The target was a Spore coat protein U domain-containing protein from Cyanophyceae.

Target sequence: MNHQPIKQVSEGLKQMIRKSLIASTLVLCGTVAFTSAAKAETADVHFTAQVPSSCTFSNVVNGTLGLNLAGTTLDSTLSGTAGTAQLTCNNILATLTADAPAVATAADGYDHSTAVTTVGVTGTGANVVAIAAPGVPTPIPLTGTTDLTVNMSTTTLTPIPSGDYDFFVRLTVAP

Starting binder sequence: SAEAFRARVAEYERQQAEAQKESVEAQKEIIRRAQESGFSDLGKMREEMRKLFAEATQVLARIREEFLEELRQAQ

Predicted starting complex, target first:
Amino acid sequence: MNHQPIKQVSEGLKQMIRKSLIASTLVLCGTVAFTSAAKAETADVHFTAQVPSSCTFSNVVNGTLGLNLAGTTLDSTLSGTAGTAQLTCNNILATLTADAPAVATAADGYDHSTAVTTVGVTGTGANVVAIAAPGVPTPIPLTGTTDLTVNMSTTTLTPIPSGDYDFFVRLTVAP
Amino acid sequence: SAEAFRARVAEYERQQAEAQKESVEAQKEIIRRAQESGFSDLGKMREEMRKLFAEATQVLARIREEFLEELRQAQ
């Protein structure tokens, strides 16, 4: 009992020390090999922009007015041709307002302050639009291009004087 | 009288503006409901808007025609 236990313990200790050293070396080599071979380095390169809300009128085509049989109304719908424009917005929930028809030029004797005017705007495409009262903001809820048709009339109590006329309807868009 | 005429023109303008504002408020409601759905059915929103437009146009045309008839009768 006494000589075999001492000799067996000495051999077991040597084996335990060698196994410990091999395990430590393998762990260190394994960690270095794993970290060197398995990792990819990445970087996120960010780009930023700020795009403001924008609405643009394009392709504006002027209309014409015709005179009624009584000579008291100039009108684009019945006797003339409508004006047209395109409205393109990159934002949602814009608004469109049409002003009452205003005079650029008129014949002597035409008094716009006593005339009764009408305006009409219809739109199709990205948005459906209807305006018949001047100065009332109307929703343009969607992005894209809306094709606008603009009509007007002016009516006087007495015959409209002969001469040259140029009226305008101001369209205003707010993004 | 001139004062009565100006008062009638002002009433016409108020009627037109009020009818248009009512139409716009109804349009905003349609858009609000569509926006809450994330615009999941744009066809439905557009059809509702088109129907509202047809109704509003009839009301506004009626207001204008009644006023113009009164002007013709005053001539």

All structures and binding outcomes described here were predicted computationally, and none was measured.

## Round 1: Q16L/Q20T

Q16L/Q20T, in the binder's first helix, was predicted to destabilize the complex severely. Gln16 had only grazed target Ala132 and Ala133, whereas Gln20 had hydrogen-bonded to the backbone of target Ala130 and Ala132 and rested against Ala133 and Val136. The variant could not be placed reliably. Threonine is probably too short to reproduce those bonds, although the two changes could not be judged separately. The starting design remained the incumbent.

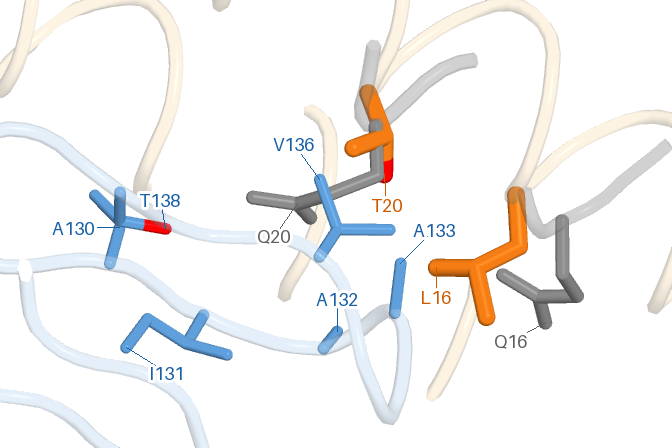
Q20T and Q16L near target Ala130, Ala132, Ala133 and Val136, with old side chains in gray, new ones in orange and target residues in blue. Dashes in these pictures mark polar contacts in a single prediction; the description keeps to bonds found in a majority of the models.

## Round 2: Q35I/R64L

The pair Q35I/R64L was predicted to be damaging and was discarded. Gln35, in the binder's first helix, had brushed target Leu93, while Arg64, in the second, had lain against target Thr118. No dependable binding mode emerged. Both changes replaced polar side chains with hydrocarbon, and leucine may have lacked arginine's reach, but either could have been responsible.

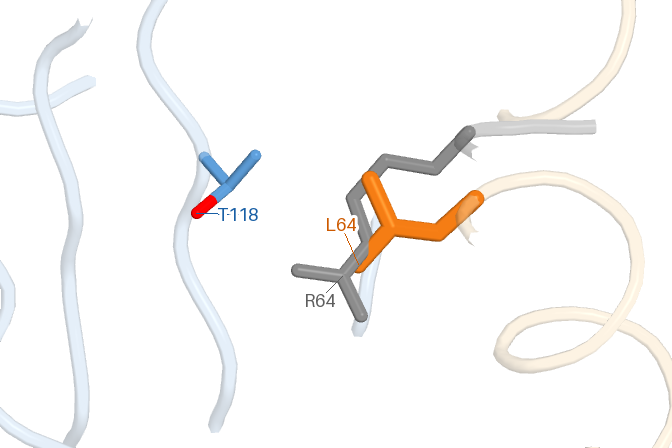
R64L beside target Thr118.

## Round 3: K28R/L60N

K28R/L60N was predicted to stabilize the complex and became the incumbent. In the binder's first helix, Lys28 had skimmed target Pro139, and Arg28 lightly touched Pro137 as well. In the second, Asn60 retained the contact of Leu60 with target Ala132. Elsewhere, binder Tyr12 met target Val116, while binder Gln20 gained a hydrogen bond, and Val24 a packing contact, with target Thr138. These gains suggested closer seating of the first helix, though neither change could be credited individually.

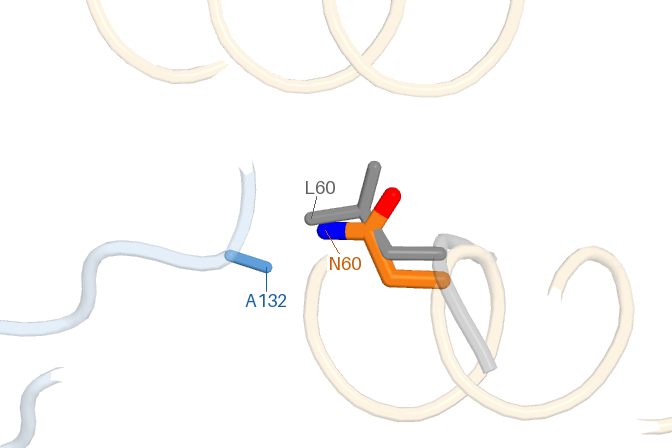
L60N beside target Ala132.

## Round 4: Q16M

On its own, Q16M was predicted to be damaging. Binder Gln16 had made only marginal contact with the target loop residues Ala132 and Ala133, yet with methionine the binder's position became uncertain. So light a contact hardly explained the result, although a polar amide may suit this partly exposed site better than a hydrophobic side chain. Gln16 was retained.

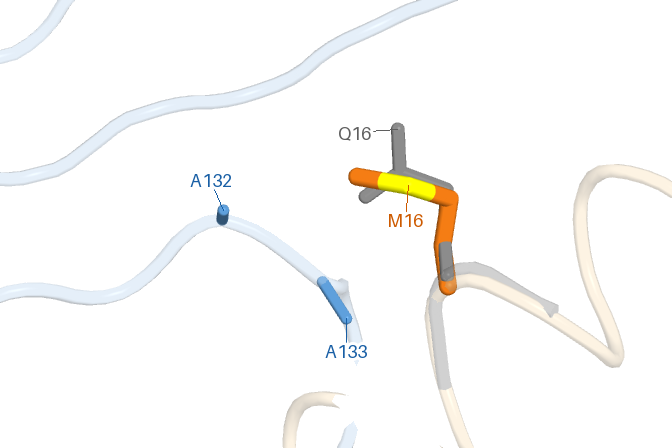
Q16M next to target Ala132 and Ala133.

## Round 5: I31G

A large destabilization was predicted for I31G, and the incumbent stood. Ile31, in the binder's first helix, had covered target Pro139 and Pro141, whose rings offer a nonpolar surface well suited to an aliphatic side chain. The glycine variant had no well-defined placement. Removing the side chain presumably uncovered that surface, and glycine's flexibility may also have weakened the helix.

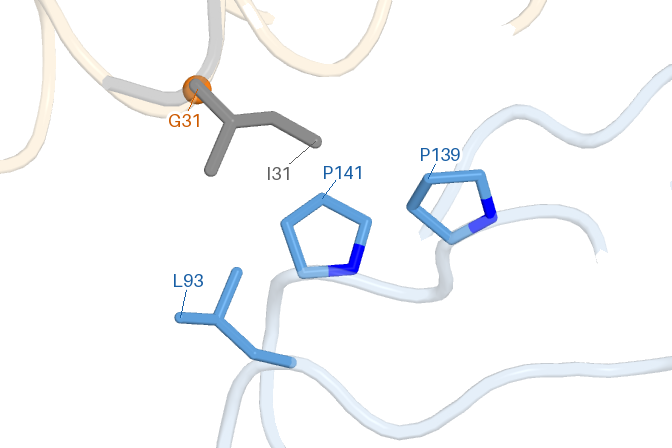
I31G with target Leu93, Pro139 and Pro141.

## Round 6: K21L

K21L was predicted to be tolerated, with no appreciable gain or loss. Both Lys21 and Leu21, in the binder's first helix, leaned against target Val136. The contact apparently needed only hydrocarbon, which the stem of lysine supplies as leucine does. The change was not carried forward.

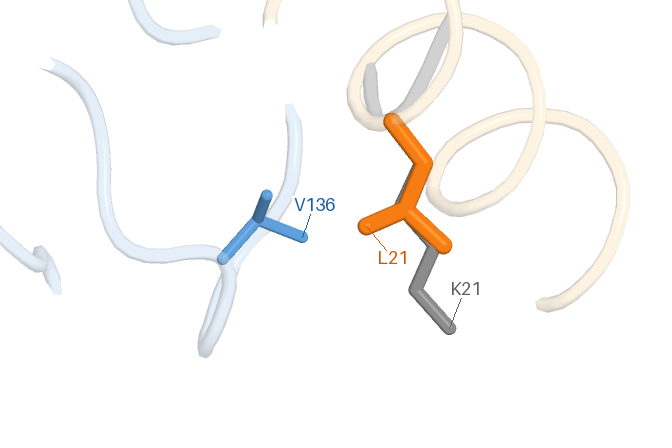
K21L beside target Val136.

## Round 7: K44A

The change K44A was predicted to be advantageous and was adopted. Neither lysine nor alanine at this position in the binder's second helix touched the target consistently. The one gain lay elsewhere, as binder Arg28 settled more firmly against target Pro139. Alanine's preference for helices may have helped indirectly, but the contacts offered no direct explanation.

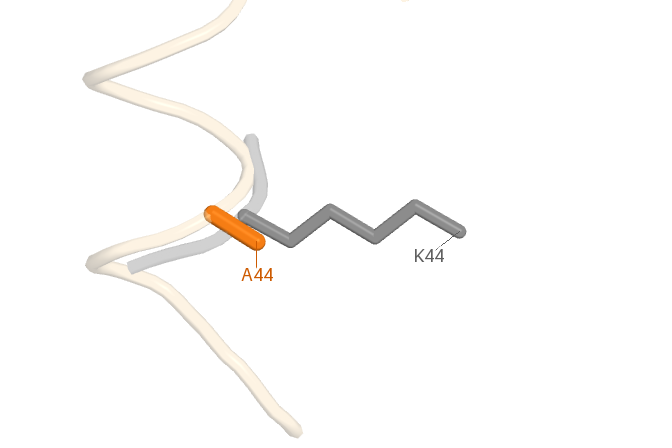
K44A, with no target residue close enough to be drawn.

## Round 8: F5L/Q20T

F5L/Q20T was predicted to be highly damaging and was set aside. Phe5, near the binder's amino terminus, had rested on target Leu157. Binder Gln20 had bonded to target Thr138 and to the backbone of Ala130 and Ala132, besides contacting Ala133 and Val136. As in round 1, no trustworthy arrangement was found. The recurrence cast suspicion on Thr20, but Q20T was never tested alone, and losing the aromatic ring of Phe5 could also have mattered.

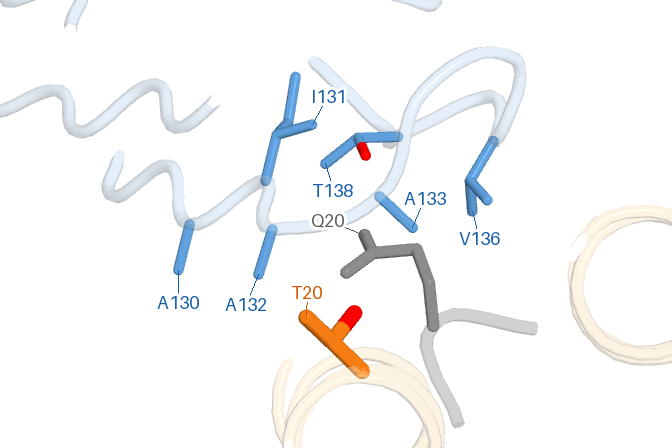
Q20T facing target Ala130, Ala132, Ala133, Val136 and Thr138.

## Round 9: M45L

Predictions for M45L indicated a strongly destabilized complex, so Met45 stayed. Leucine at this site in the binder's second helix still contacted target Leu142, as methionine had. However, binder Leu42 lost its contact with Leu142 and binder Arg50 parted from target Val128, while binder Phe53 gained target Thr122. The branched leucine may have fitted less readily than the flexible methionine, shifting the helix against the target's loops.

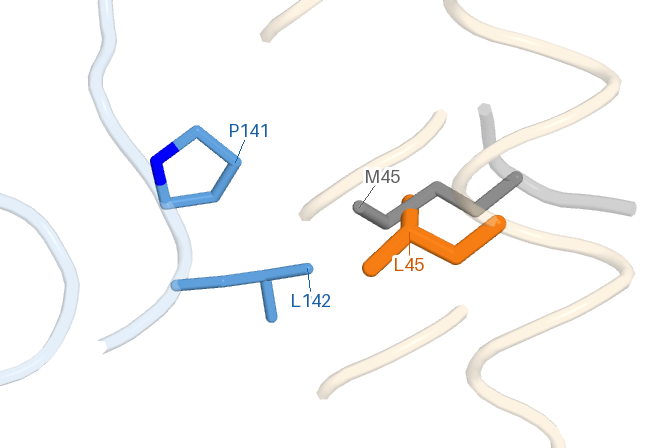
M45L near target Pro141 and Leu142.

## Round 10: N60R

N60R was predicted to be markedly damaging and was not kept. Arg60 contacted target Ala132 just as Asn60 had, but across the binder, Lys21, Val24 and Arg28 lost their respective contacts with target Val136, Thr138 and Pro139. Leucine and asparagine had both been accommodated at position 60, so the much longer, charged arginine may have crowded the site and displaced the first helix.

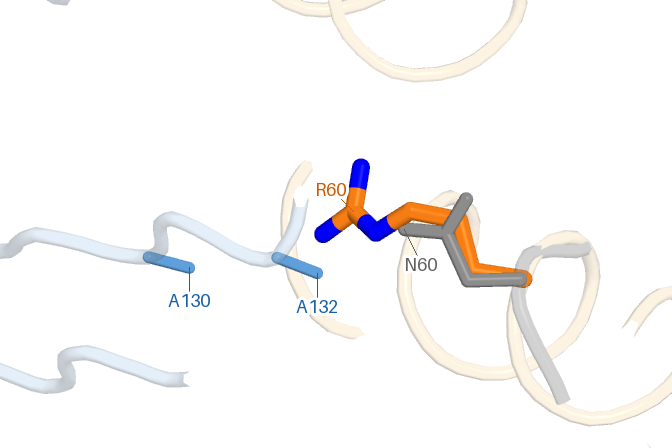
N60R near target Ala130 and Ala132.

## Round 11: R6Q

With R6Q, the complex was predicted to be far less stable, and the incumbent was unchanged. Arg6, early in the binder's first helix, had grazed target Thr114, whereas Gln6 grazed Ser113. Farther away, binder Arg28 lost its packing against target Pro139. The change removed a positive charge, but these modest contact differences did not account for so large an effect.

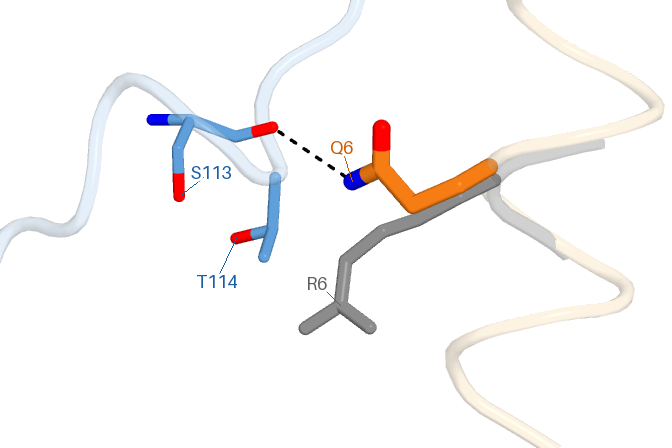
R6Q beside target Ser113 and Thr114.

## Round 12: Q27R/F53L

Q27R/F53L was predicted to destabilize the complex greatly and was dropped. Gln27, in the binder's first helix, had lain against target Pro139, and Phe53, in the second, had spanned target Val128, Val129 and Ala130. The variant's location on the target was unresolved. A bulky charged group near the proline, reduced coverage of the hydrophobic stretch, or both might have been the cause.

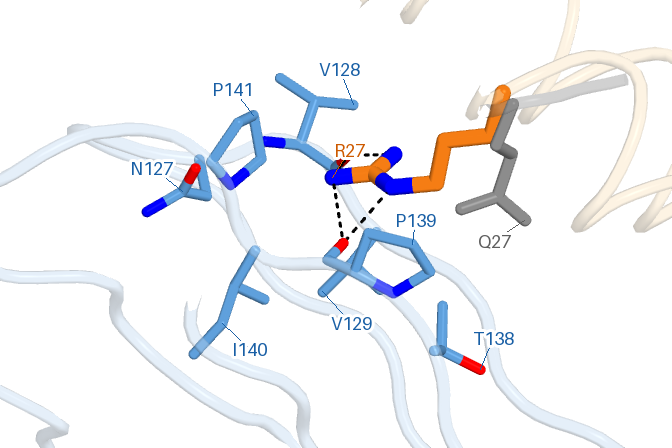
Q27R among target Asn127 to Val129 and Thr138 to Pro141.

## Round 13: I31L/L42F

The combination I31L/L42F was predicted to be severely damaging. Binder Ile31 had contacted target Pro139 and Pro141, and binder Leu42 had contacted target Leu142. The variant adopted a different orientation, with Leu31 just reaching target Thr155 and Phe42 lying against Val116, Thr155, Thr156 and Leu157. Because both changes preserved hydrophobicity, side-chain shape probably mattered at one or both sites. Neither was retained.

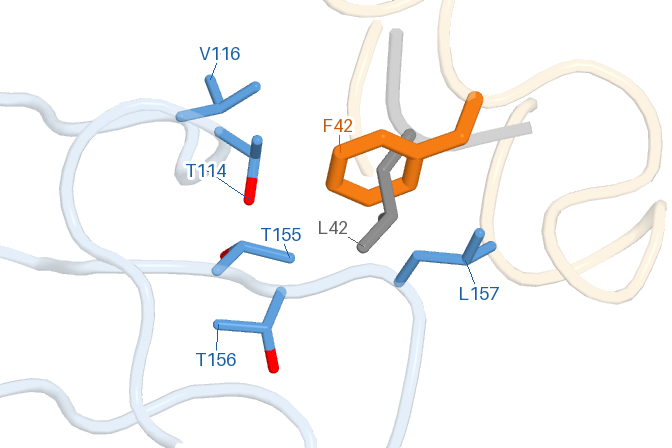
L42F with target Thr114, Val116, Thr155, Thr156 and Leu157, the old binder being laid onto the new pose.

## Round 14: Y12M/F53L

Y12M/F53L was predicted to be damaging, leaving the incumbent in place. Binder Met12 kept the contact of Tyr12 with target Val116, and Leu53 kept those of Phe53 with target Val128, Val129 and Ala130. Binder Phe5 gained target Val116 and binder Arg64 bonded to target Ser153, but binder Arg28 and Arg46 lost their packing against target Pro139 and Val128, respectively. Aliphatic side chains may have covered these surfaces less fully than rings, although neither change was isolated.

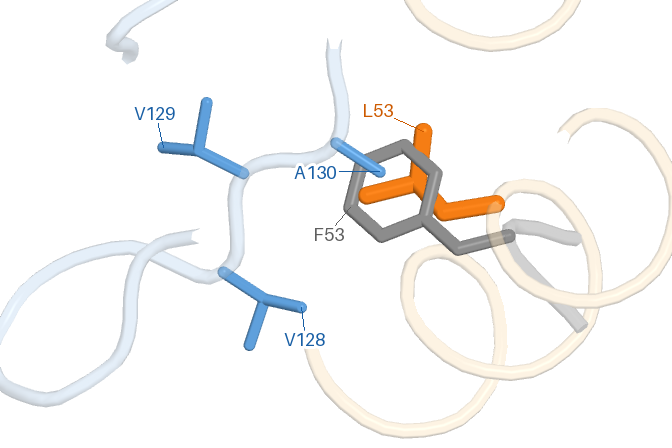
F53L against target Val128, Val129 and Ala130.

## Round 15: F67Y

For F67Y, the prediction was a less stable complex, and Phe67 was kept. Either ring, late in the binder's second helix, rested on target Val116. The variant even added contacts, from binder Arg6 to target Ser113 and from binder Leu68 to target Thr155, with which binder Arg64 also formed a hydrogen bond. The contacts therefore did not explain the loss. One possibility was the cost of burying a hydroxyl in nonpolar surroundings.

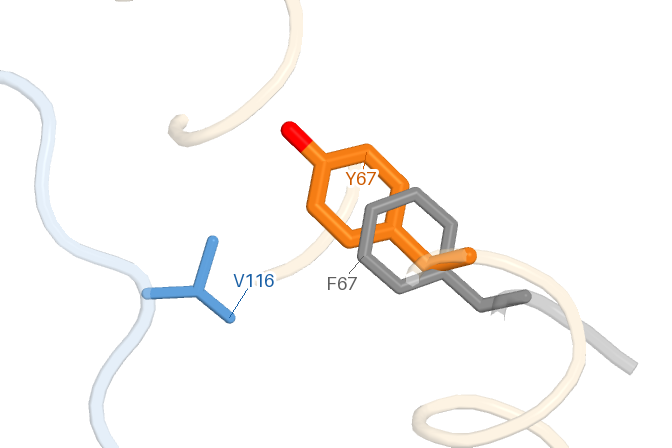
F67Y beside target Val116.

## Round 16: V9A

V9A was predicted to be strongly advantageous and gave a new incumbent. Ala9, in the binder's first helix, preserved the contact of Val9 with target Val116, and nearby binder Phe5 now also reached target Val116, Thr155 and Thr156. Binder Lys21, Arg28 and Phe39 gave up contacts with target Val136, Pro139 and Leu142, respectively. The smaller, helix-favoring alanine probably let this end of the binder sit closer, outweighing those losses.

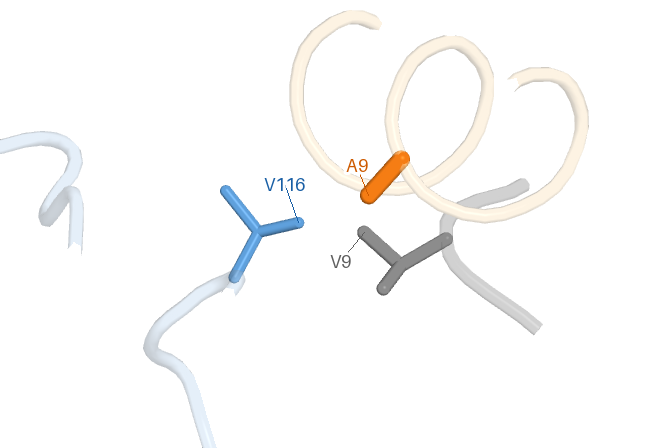
V9A beside target Val116.

## Round 17: E13Q

E13Q was predicted to leave stability essentially unchanged and was not adopted. Neither Glu13 nor Gln13, in the binder's first helix, made a persistent contact with the target, which suggested that the negative charge contributed little.

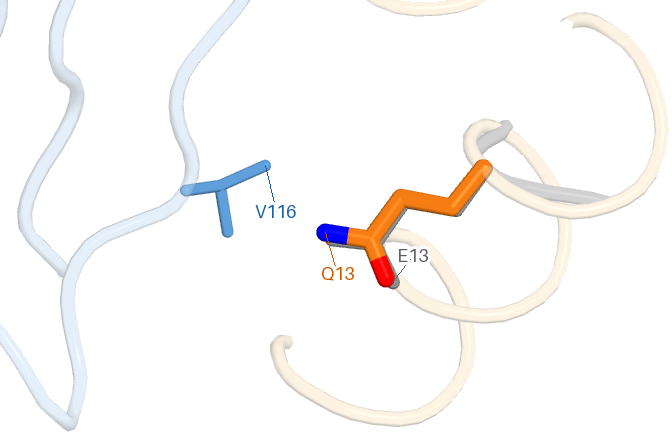
E13Q with target Val116.

## The resulting design and the target's preferences

The best design was that of round 16, carrying V9A/K28R/K44A/L60N. It was predicted to form a far more stable complex than the starting binder, and its interface was modelled with confidence.

Final binder sequence: SAEAFRARAAEYERQQAEAQKESVEAQREIIRRAQESGFSDLGAMREEMRKLFAEATQVNARIREEFLEELRQAQ

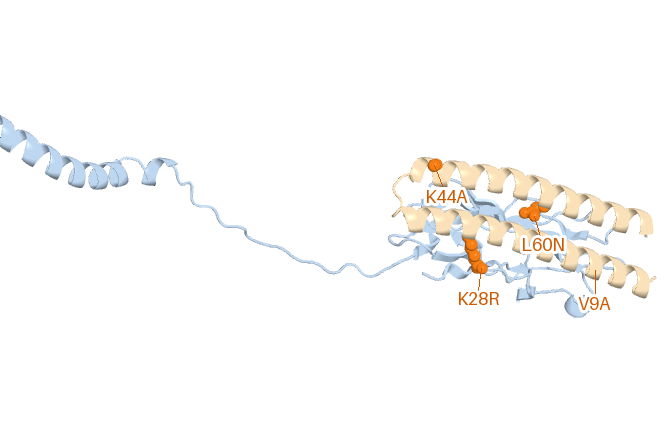
The whole final complex, with the target in pale blue, the binder in pale orange and side chains differing from the start as orange spheres.

The predictions favored close nonpolar packing at both ends of the interface. Around target Val116, this meant a small residue at binder position 9, flanked by Phe5, which extended to target Thr155, Thr156 and Leu157, and by Phe67, which was preferred to tyrosine. At the other end, binder Ile31 covered target Pro139 and Pro141, and the flexible Met45 met target Pro141 and Leu142.

Between these patches, the favored design combined polar and aromatic side chains. Binder Gln20 bonded to target Thr138 and the backbone of Ala130 and Ala132, with Gln16 and the compact Asn60 nearby. Binder Phe53 covered target Thr122, Thr124 and Val128 to Ala130, while binder Arg46 bonded to the backbone of target Gly125 and Ala126. Binder Arg64 formed a salt bridge with target Asp75 and a hydrogen bond with Thr118. The case for Phe5, Gln20, Phe53 and Arg64 rested on contacts and paired changes, and that for Arg46 on contacts alone.

The predictions favored keeping Arg6 and Ala44, for unclear reasons, and allowed some freedom at binder positions 13 and 21. They argued against methionine at 16, glycine at 31, leucine at 45, arginine at 60 and an added hydroxyl at 67. Overall, they favored side chains sized to let both helices lie close to the target, with polar groups retained where they could reach its backbone and threonines.